Designing a small helical binder for the ribosomal silencing factor RsfS

Our target is RsfS from a Chloroflexota bacterium, a member of a protein family that keeps the two ribosomal subunits from joining. The site is a patch of strands, loops and short helices, where aromatic side chains lie among acidic ones. The binder is an 84-residue miniprotein. Every structure and binding outcome here is a computational estimate, and none has been measured.

The target sequence: MERPRRVKSPRKLPRKAEPQGILDFAHLAIDAVESKKGSAIVLLDVRNLSMFTDYFLICSGESERQIKAIAGGVQEALDTGGLRRLGHEGSAESGWVLLDYGDLMVHIFAPEQRDYYDLEELWKEAPRVVTIQ

The starting binder: NKEKEELFEKILEDVEKKMKEKGMEGLENYYAQQPLLAERVFLEVVKEMETKTEEELLEIAKKKIEKKLEGFIEFEEEMKKKKQ

A model of the two together, with the target as the first chain:
């Protein structure tokens, strides 16, 4: 297995790049989450707020098996679409999986971990590009 | 803004150091926790950049890092108990 890439490097400048390409990938990831019955899907635009990414995709899985299925589905969809994964942290067993695609961060939470980390409150000023219950 | 980036990088370094001192390298989300905590602390501290020196800001950040790590450790212990 390749050594995991660390998710910690801040970007040096705000990004003003055209967002259309990464948003297309975000929608592919959302479709994958839905196909695995993931829930509470939120896509946040943090381009002017976060030091290290452009978009957060946040979703929930109700069990370890479902979280694994969601993570696998997202990875397969984005790989097929041509977006290379830069990093992977956590596990379904821990209740938090982070898939790092650079300009897109995908967070898959069990419910208690989602409530604890509360990324939506941290980034409450971010436009919500997508919200699916 | 270069000043904000330098402040963030120093906060991140302090987070990395403190988590290592607390022996947290075994966490499955260890590397994801570092930037997340650093960003939470940074967002709280950056609001005071116009009224405080860098040294004052970093000292405030260190106290916030410690408090947030104490809360995180408590959360992890409670989740562990629920699985027993």
């Amino acid at each position: 297995m390749e050594r995991p890439r660390r998710v910690k490097s801040p970007r040096k400048l705000p990004r003003k790049a055209e967002p259309q390409g990464i948003l297309d990938f975000a929608h592919l990831a959302i479709d994958a989450v839905e196909s695995k019955k993931g829930s509470a899907i939120v896509l946040l635009d943090v381009r002017n707020l976060s030091m290290f990414t452009d978009y957060f995709l946040i979703c929930s899985g109700e069990s370890e098996r479902q979280i694994k299925a969601i993570a696998g589905g997202v990875q397969e969809a984005l790989d097929t679409g041509g977006l290379r994964r830069l990093g992977h942290e956590g596990s379904a067993e821990s209740g938090w999986v982070l898939l790092d695609y650079g300009d897109l961060m995908v967070h898959i939470f069990a419910p208690e971990q989602r409530d604890y980390y509360d990324l939506e409150e941290l980034w409450k000023e971010a436009p919500r590009v997508v919200t699916i219950q | 803004n270069k000043e904000k980036e330098e402040l963030f990088e120093k906060i991140l370094e302090d987070v990395e150091k403190k988590m290592k001192e607390k022996g947290m390298e075994g966490l499955e989300n260890y590397y994801a926790q570092q930037p997340l905590l650093a960003e939470r602390v940074f967002l709280e501290v950056v609001k005071e950049m116009e009224t405080k020196t860098e040294e004052e800001l970093l000292e405030i950040a260190k106290k916030k890092i410690e408090k947030k790590l104490e809360g995180f450790i408590e959360f992890e212990e409670e989740m562990k108990k629920k699985k027993q």

The binder's second helix runs across the target's W96, F52 and W123, with the preceding loop beside the target's G90. Its first helix reaches the target's M51, and its third lies against the target's Y116. Each step makes one swap in the current lead, the best design so far, which to begin with is the starting binder.

We begin with Y31K, after which the target is predicted to be bound about as well as by the current lead. The tyrosine, early in the second helix, rests on the target's E89. Lysine might seem a natural partner for that glutamate, but it only grazes it and forms no salt bridge. We keep the tyrosine.

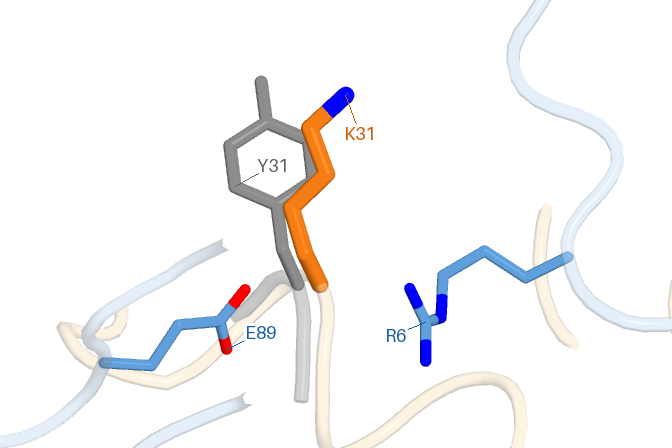
Y31K near the target's R6 and E89, with the old side chain gray, the new one orange and target residues blue, as in all the close-ups. In every panel, a dashed line is a polar contact in that particular model; the description keeps to bonds found in a majority of the models.

For E5Q, the model also gives essentially unaltered binding. The first-helix glutamate lies against the target's K12 and M51, whereas glutamine just brushes the target's P10 and R11. Neither that packing nor the charge seems to matter much, and the lead stands.

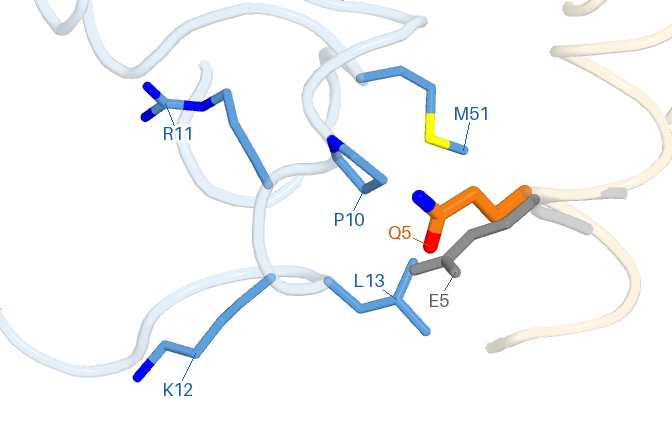
E5Q with the target's P10, R11, K12, L13 and M51.

With N29Q, the predicted change in binding is a large decrease. This loop asparagine hydrogen-bonds to the backbone of the target's G90 and leans on its W96. Glutamine offers the same amide on a longer arm, which may overshoot those partners. The variant cannot be placed reliably on the target, so that remains a guess.

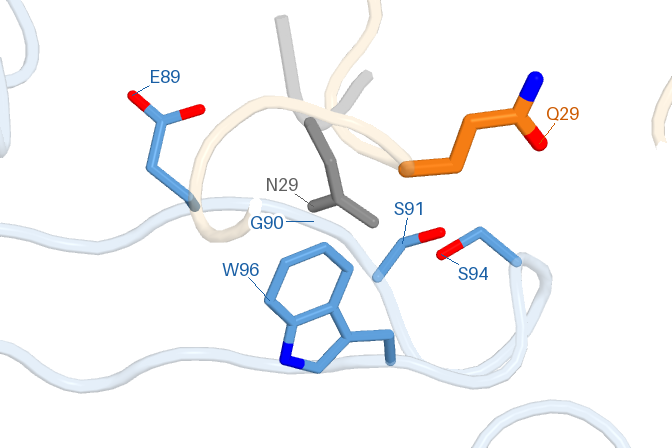
N29Q, overlaid on the earlier design's pose, with the target's E89, G90, S91, S94 and W96.

Following Q33E, the target is expected to be bound far worse than by the lead. The glutamine, in the second helix, sits against the target's W96 and Y117 and hydrogen-bonds to the latter. Glutamate has nearly the same shape, but it cannot donate a hydrogen bond and would bring a charge between aromatic rings. Either could be the cause, though again we have no trustworthy structure.

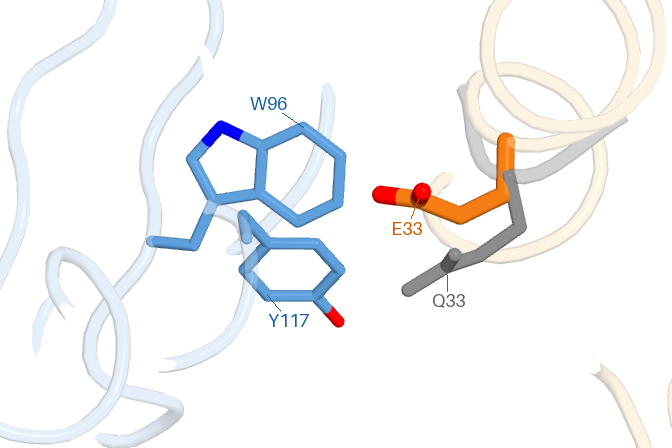
Q33E, overlaid on the earlier design's pose, with the target's W96 and Y117.

The model's verdict on A32Y is impaired binding. The alanine tucks the second helix against the target's E89 and W96. Tyrosine reaches further, touching the target's F52, W96 and L98 and hydrogen-bonding to its H107, while the binder's Y31 loses its packing on E89. More contact need not mean a better fit, and the ring may be crowding a close approach.

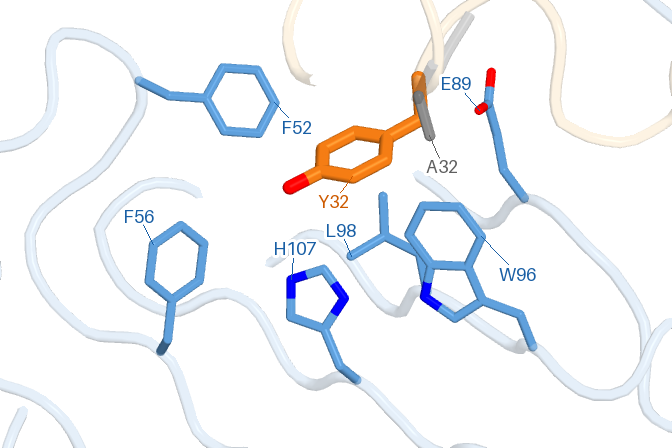
A32Y among the target's F52, F56, E89, W96, L98 and H107.

For A32L, the computed change is likewise a decrease. No dependable binding arrangement emerges, so we cannot say what leucine touches. It is smaller than tyrosine and purely hydrophobic, which suggests that the shared difficulty is simply being bigger than alanine.

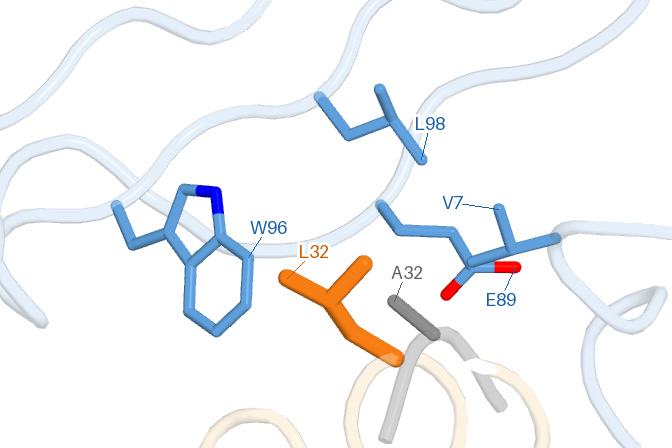
A32L with the target's V7, E89, W96 and L98.

After E16A, the target is predicted to be bound far more weakly than by the lead. This first-helix glutamate has no consistent contact with the target, yet without it the model cannot settle on a pose. The contacts do not explain this, although attraction to the target's basic N-terminal stretch is one possibility.

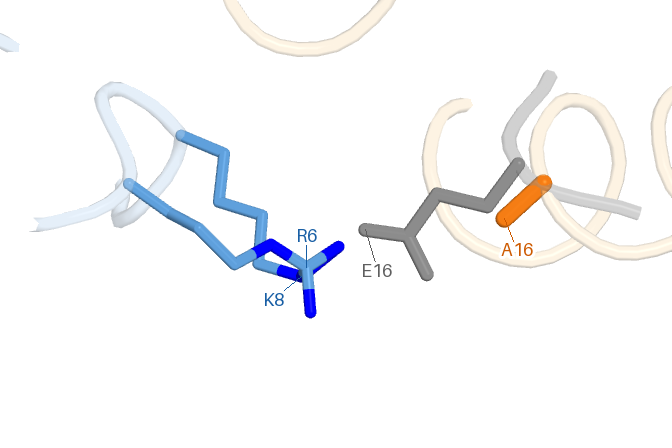
E16A, overlaid on the earlier design's pose, with the target's R6 and K8.

For P35M, the model gives greatly improved binding. Both proline and methionine, within the second helix, rest on the target's F52. Around them, the binder's F8 now reaches F52 too, its E28 meets the target's G90, and its E39 gains a hydrogen bond to the target's S50. Some contacts go, including those of the binder's N29 with the target's G90 and W96. Proline disrupts a helix's hydrogen bonding, so methionine plausibly lets the helix sit better while supplying a pliable hydrophobic side chain. This design becomes the current lead.

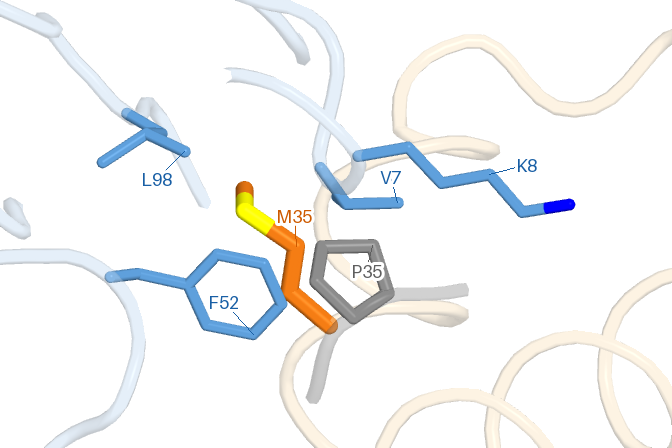
P35M with the target's V7, K8, F52 and L98.

E39H brings a predicted decrease in binding. One helical turn along, the glutamate hydrogen-bonds to the target's S50 and to the backbone of its M51. Histidine keeps the packing on the target's F52 and W123 but makes neither bond. A carboxylate appears better suited to gripping this loop, so the glutamate stays.

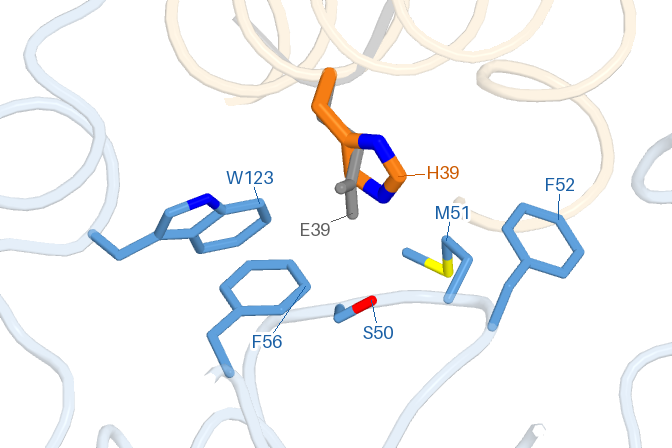
E39H among the target's S50, M51, F52, F56 and W123.

Following M35F, the target is expected to be bound less well than by the lead. Phenylalanine still meets the target's F52 and adds its V7. However, the binder's E39 loses its bond to the target's M51 backbone, and the binder's E28 loses its packing on the target's G90. The rigid ring may be nudging the helix out of position.

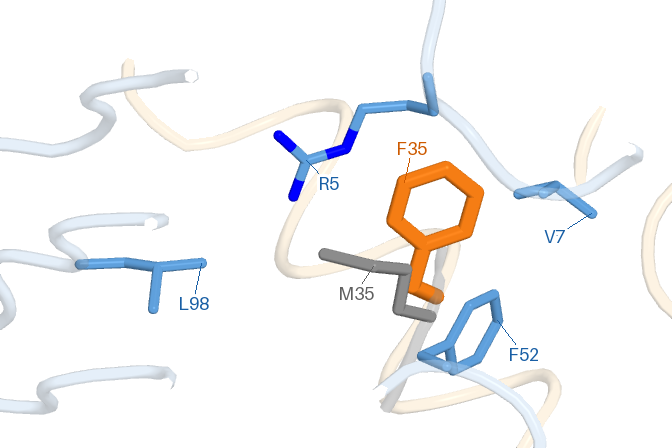
M35F with the target's R5, V7, F52 and L98.

The model's reading of E9N is binding that hardly changes. In this first-helix position, glutamate and asparagine both merely skim the target's V7. There seems to be little interaction to gain or lose, and the lead is unchanged.

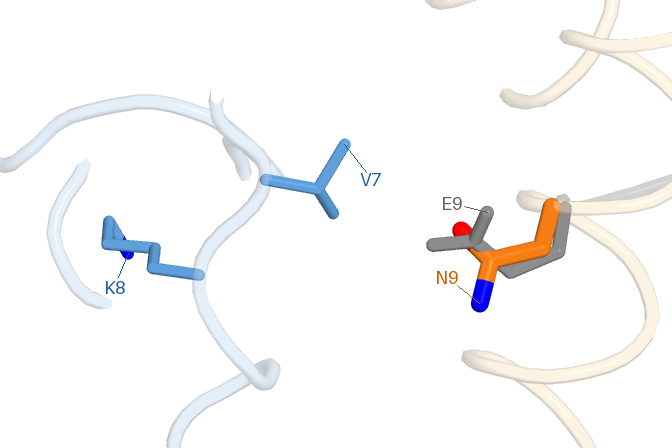
E9N near the target's V7 and K8.

For A32E, the computed change in binding is a large decrease. Like alanine in this lead, glutamate makes a backbone hydrogen bond to the target's E89 and touches its W96 and L98. But it also puts a negative charge right beside E89. Repulsion probably adds to the cost of extra bulk here.

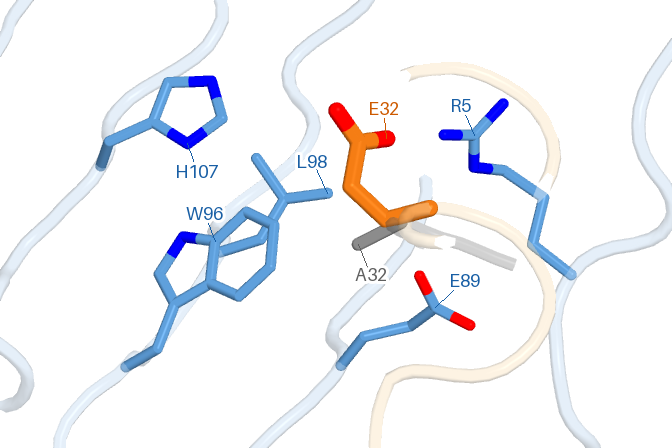
A32E with the target's R5, E89, W96, L98 and H107.

Following E28P, the target is predicted to be bound better than by the lead. The loop glutamate hydrogen-bonds to the target's S91 and pairs backbone to backbone with its G90. Proline gives up the S91 bond, keeps the backbone pairing and settles against the target's S94. Next door, the binder's N29 gains hydrogen bonds to the target's S94 and W96 backbone, though some packing is lost elsewhere. Proline restricts the backbone, and here it may hold the loop in a useful shape. We carry it forward with M35 as the current lead.

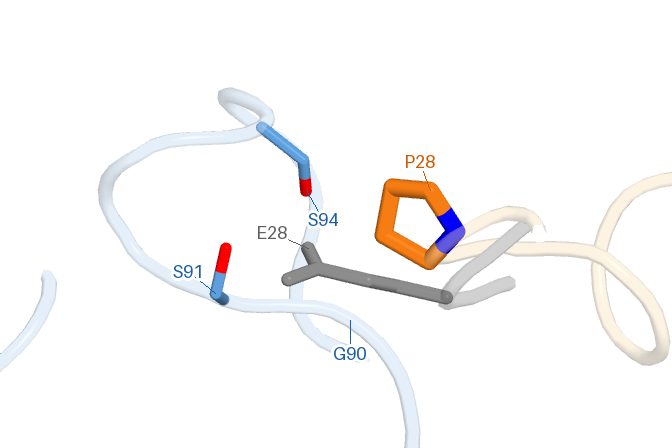
E28P beside the target's G90, S91 and S94.

Tried on this lead, M35F gives severely impaired binding in the model. Methionine now touches both F52 and M105 of the target, while phenylalanine reaches only F52. The binder's L12 also leaves F52, and its N29 loses the bond to the target's W96 backbone. Once more, a flexible chain seems to fit where a ring does not.

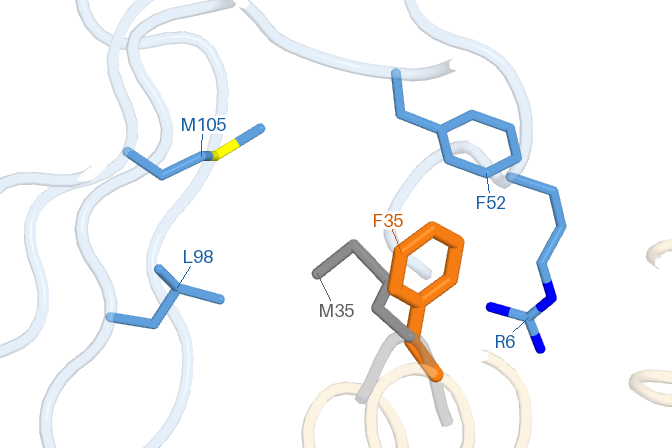
M35F with the target's R6, F52, L98 and M105.

With F75L, the predicted change is a large drop in binding. This third-helix phenylalanine spans the target's Q113, Y116 and Y117, whereas leucine retains only Y116. Far away, the binder's P28 and N29 lose their hydrogen bonds to the target's G90 and S94. The broad ring may help seat the whole binder.

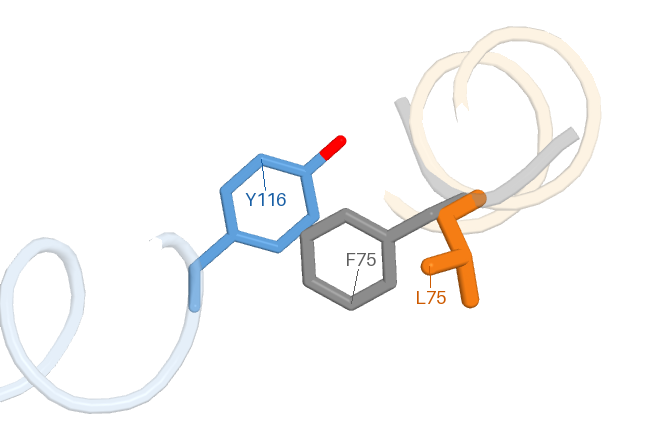
F75L beside the target's Y116, with the old binder overlaid on the new pose.

After F75S, the target is again expected to be bound far worse than by the lead. Serine also touches only the target's Y116, the same loop bonds disappear, and new contacts elsewhere do not appear to compensate. Since a hydrophobic and a polar replacement both fall short, the ring's size and shape are probably what count.

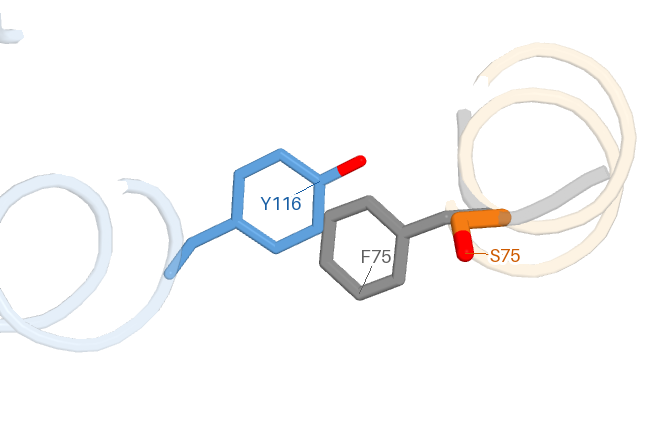
F75S beside the target's Y116, with the old binder overlaid on the new pose.

For A32E on this lead, the model gives greatly impaired binding. The glutamate keeps alanine's backbone bond to the target's E89 and its contact with W96, and it adds a salt bridge to the target's R6. But it still sits close to the like-charged E89, and the binder's Y30 loses its own backbone bond to that residue. The salt bridge apparently cannot offset the repulsion and crowding.

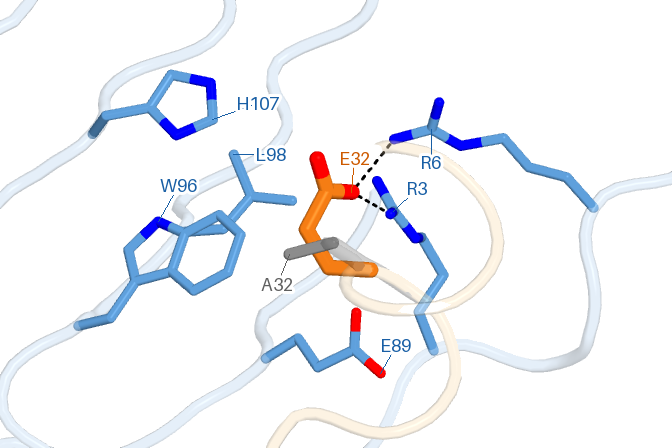
A32E with the target's R3, R6, E89, W96, L98 and H107.

The best design overall therefore carries P35M and E28P. It is predicted to bind far better than the starting binder, and its interface is modelled with confidence.

Its sequence: NKEKEELFEKILEDVEKKMKEKGMEGLPNYYAQQMLLAERVFLEVVKEMETKTEEELLEIAKKKIEKKLEGFIEFEEEMKKKKQ

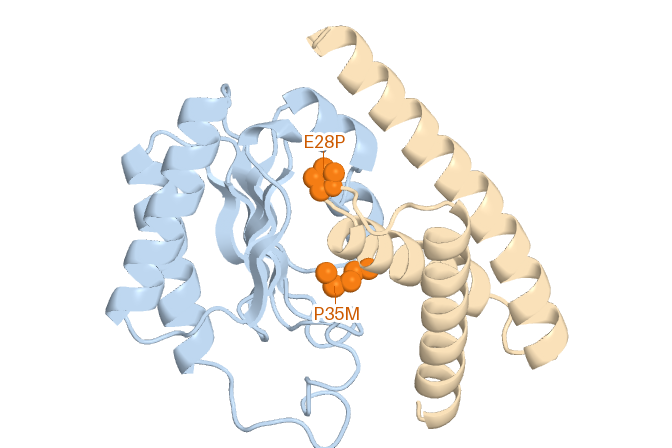
The final complex, with the target pale blue, the binder pale orange and the side chains that differ from the start as orange spheres.

So what does this target want? Along the binder's second helix, the predictions favor a tiny alanine at 32 against the target's E89 and W96, a neutral glutamine at 33 bonding to the target's Y117, a flexible methionine at 35 on the target's F52 and M105, and a glutamate at 39 gripping the target's S50 and M51. In the preceding loop they favor proline at 28 and the short amide of asparagine at 29, and in the third helix a phenylalanine at 75 across the target's Y116 and Y117. They also favor keeping the binder's E16, which in the best design forms a salt bridge with the target's R6. Binder positions 5, 9 and 31 tolerate the swaps tried.

The predictions weigh against bulk or negative charge at binder position 32, an acid at 33, a longer amide at 29, histidine at 39 and a smaller side chain at 75. At 35 they favor avoiding both phenylalanine and proline, even though proline suits the loop just before that helix.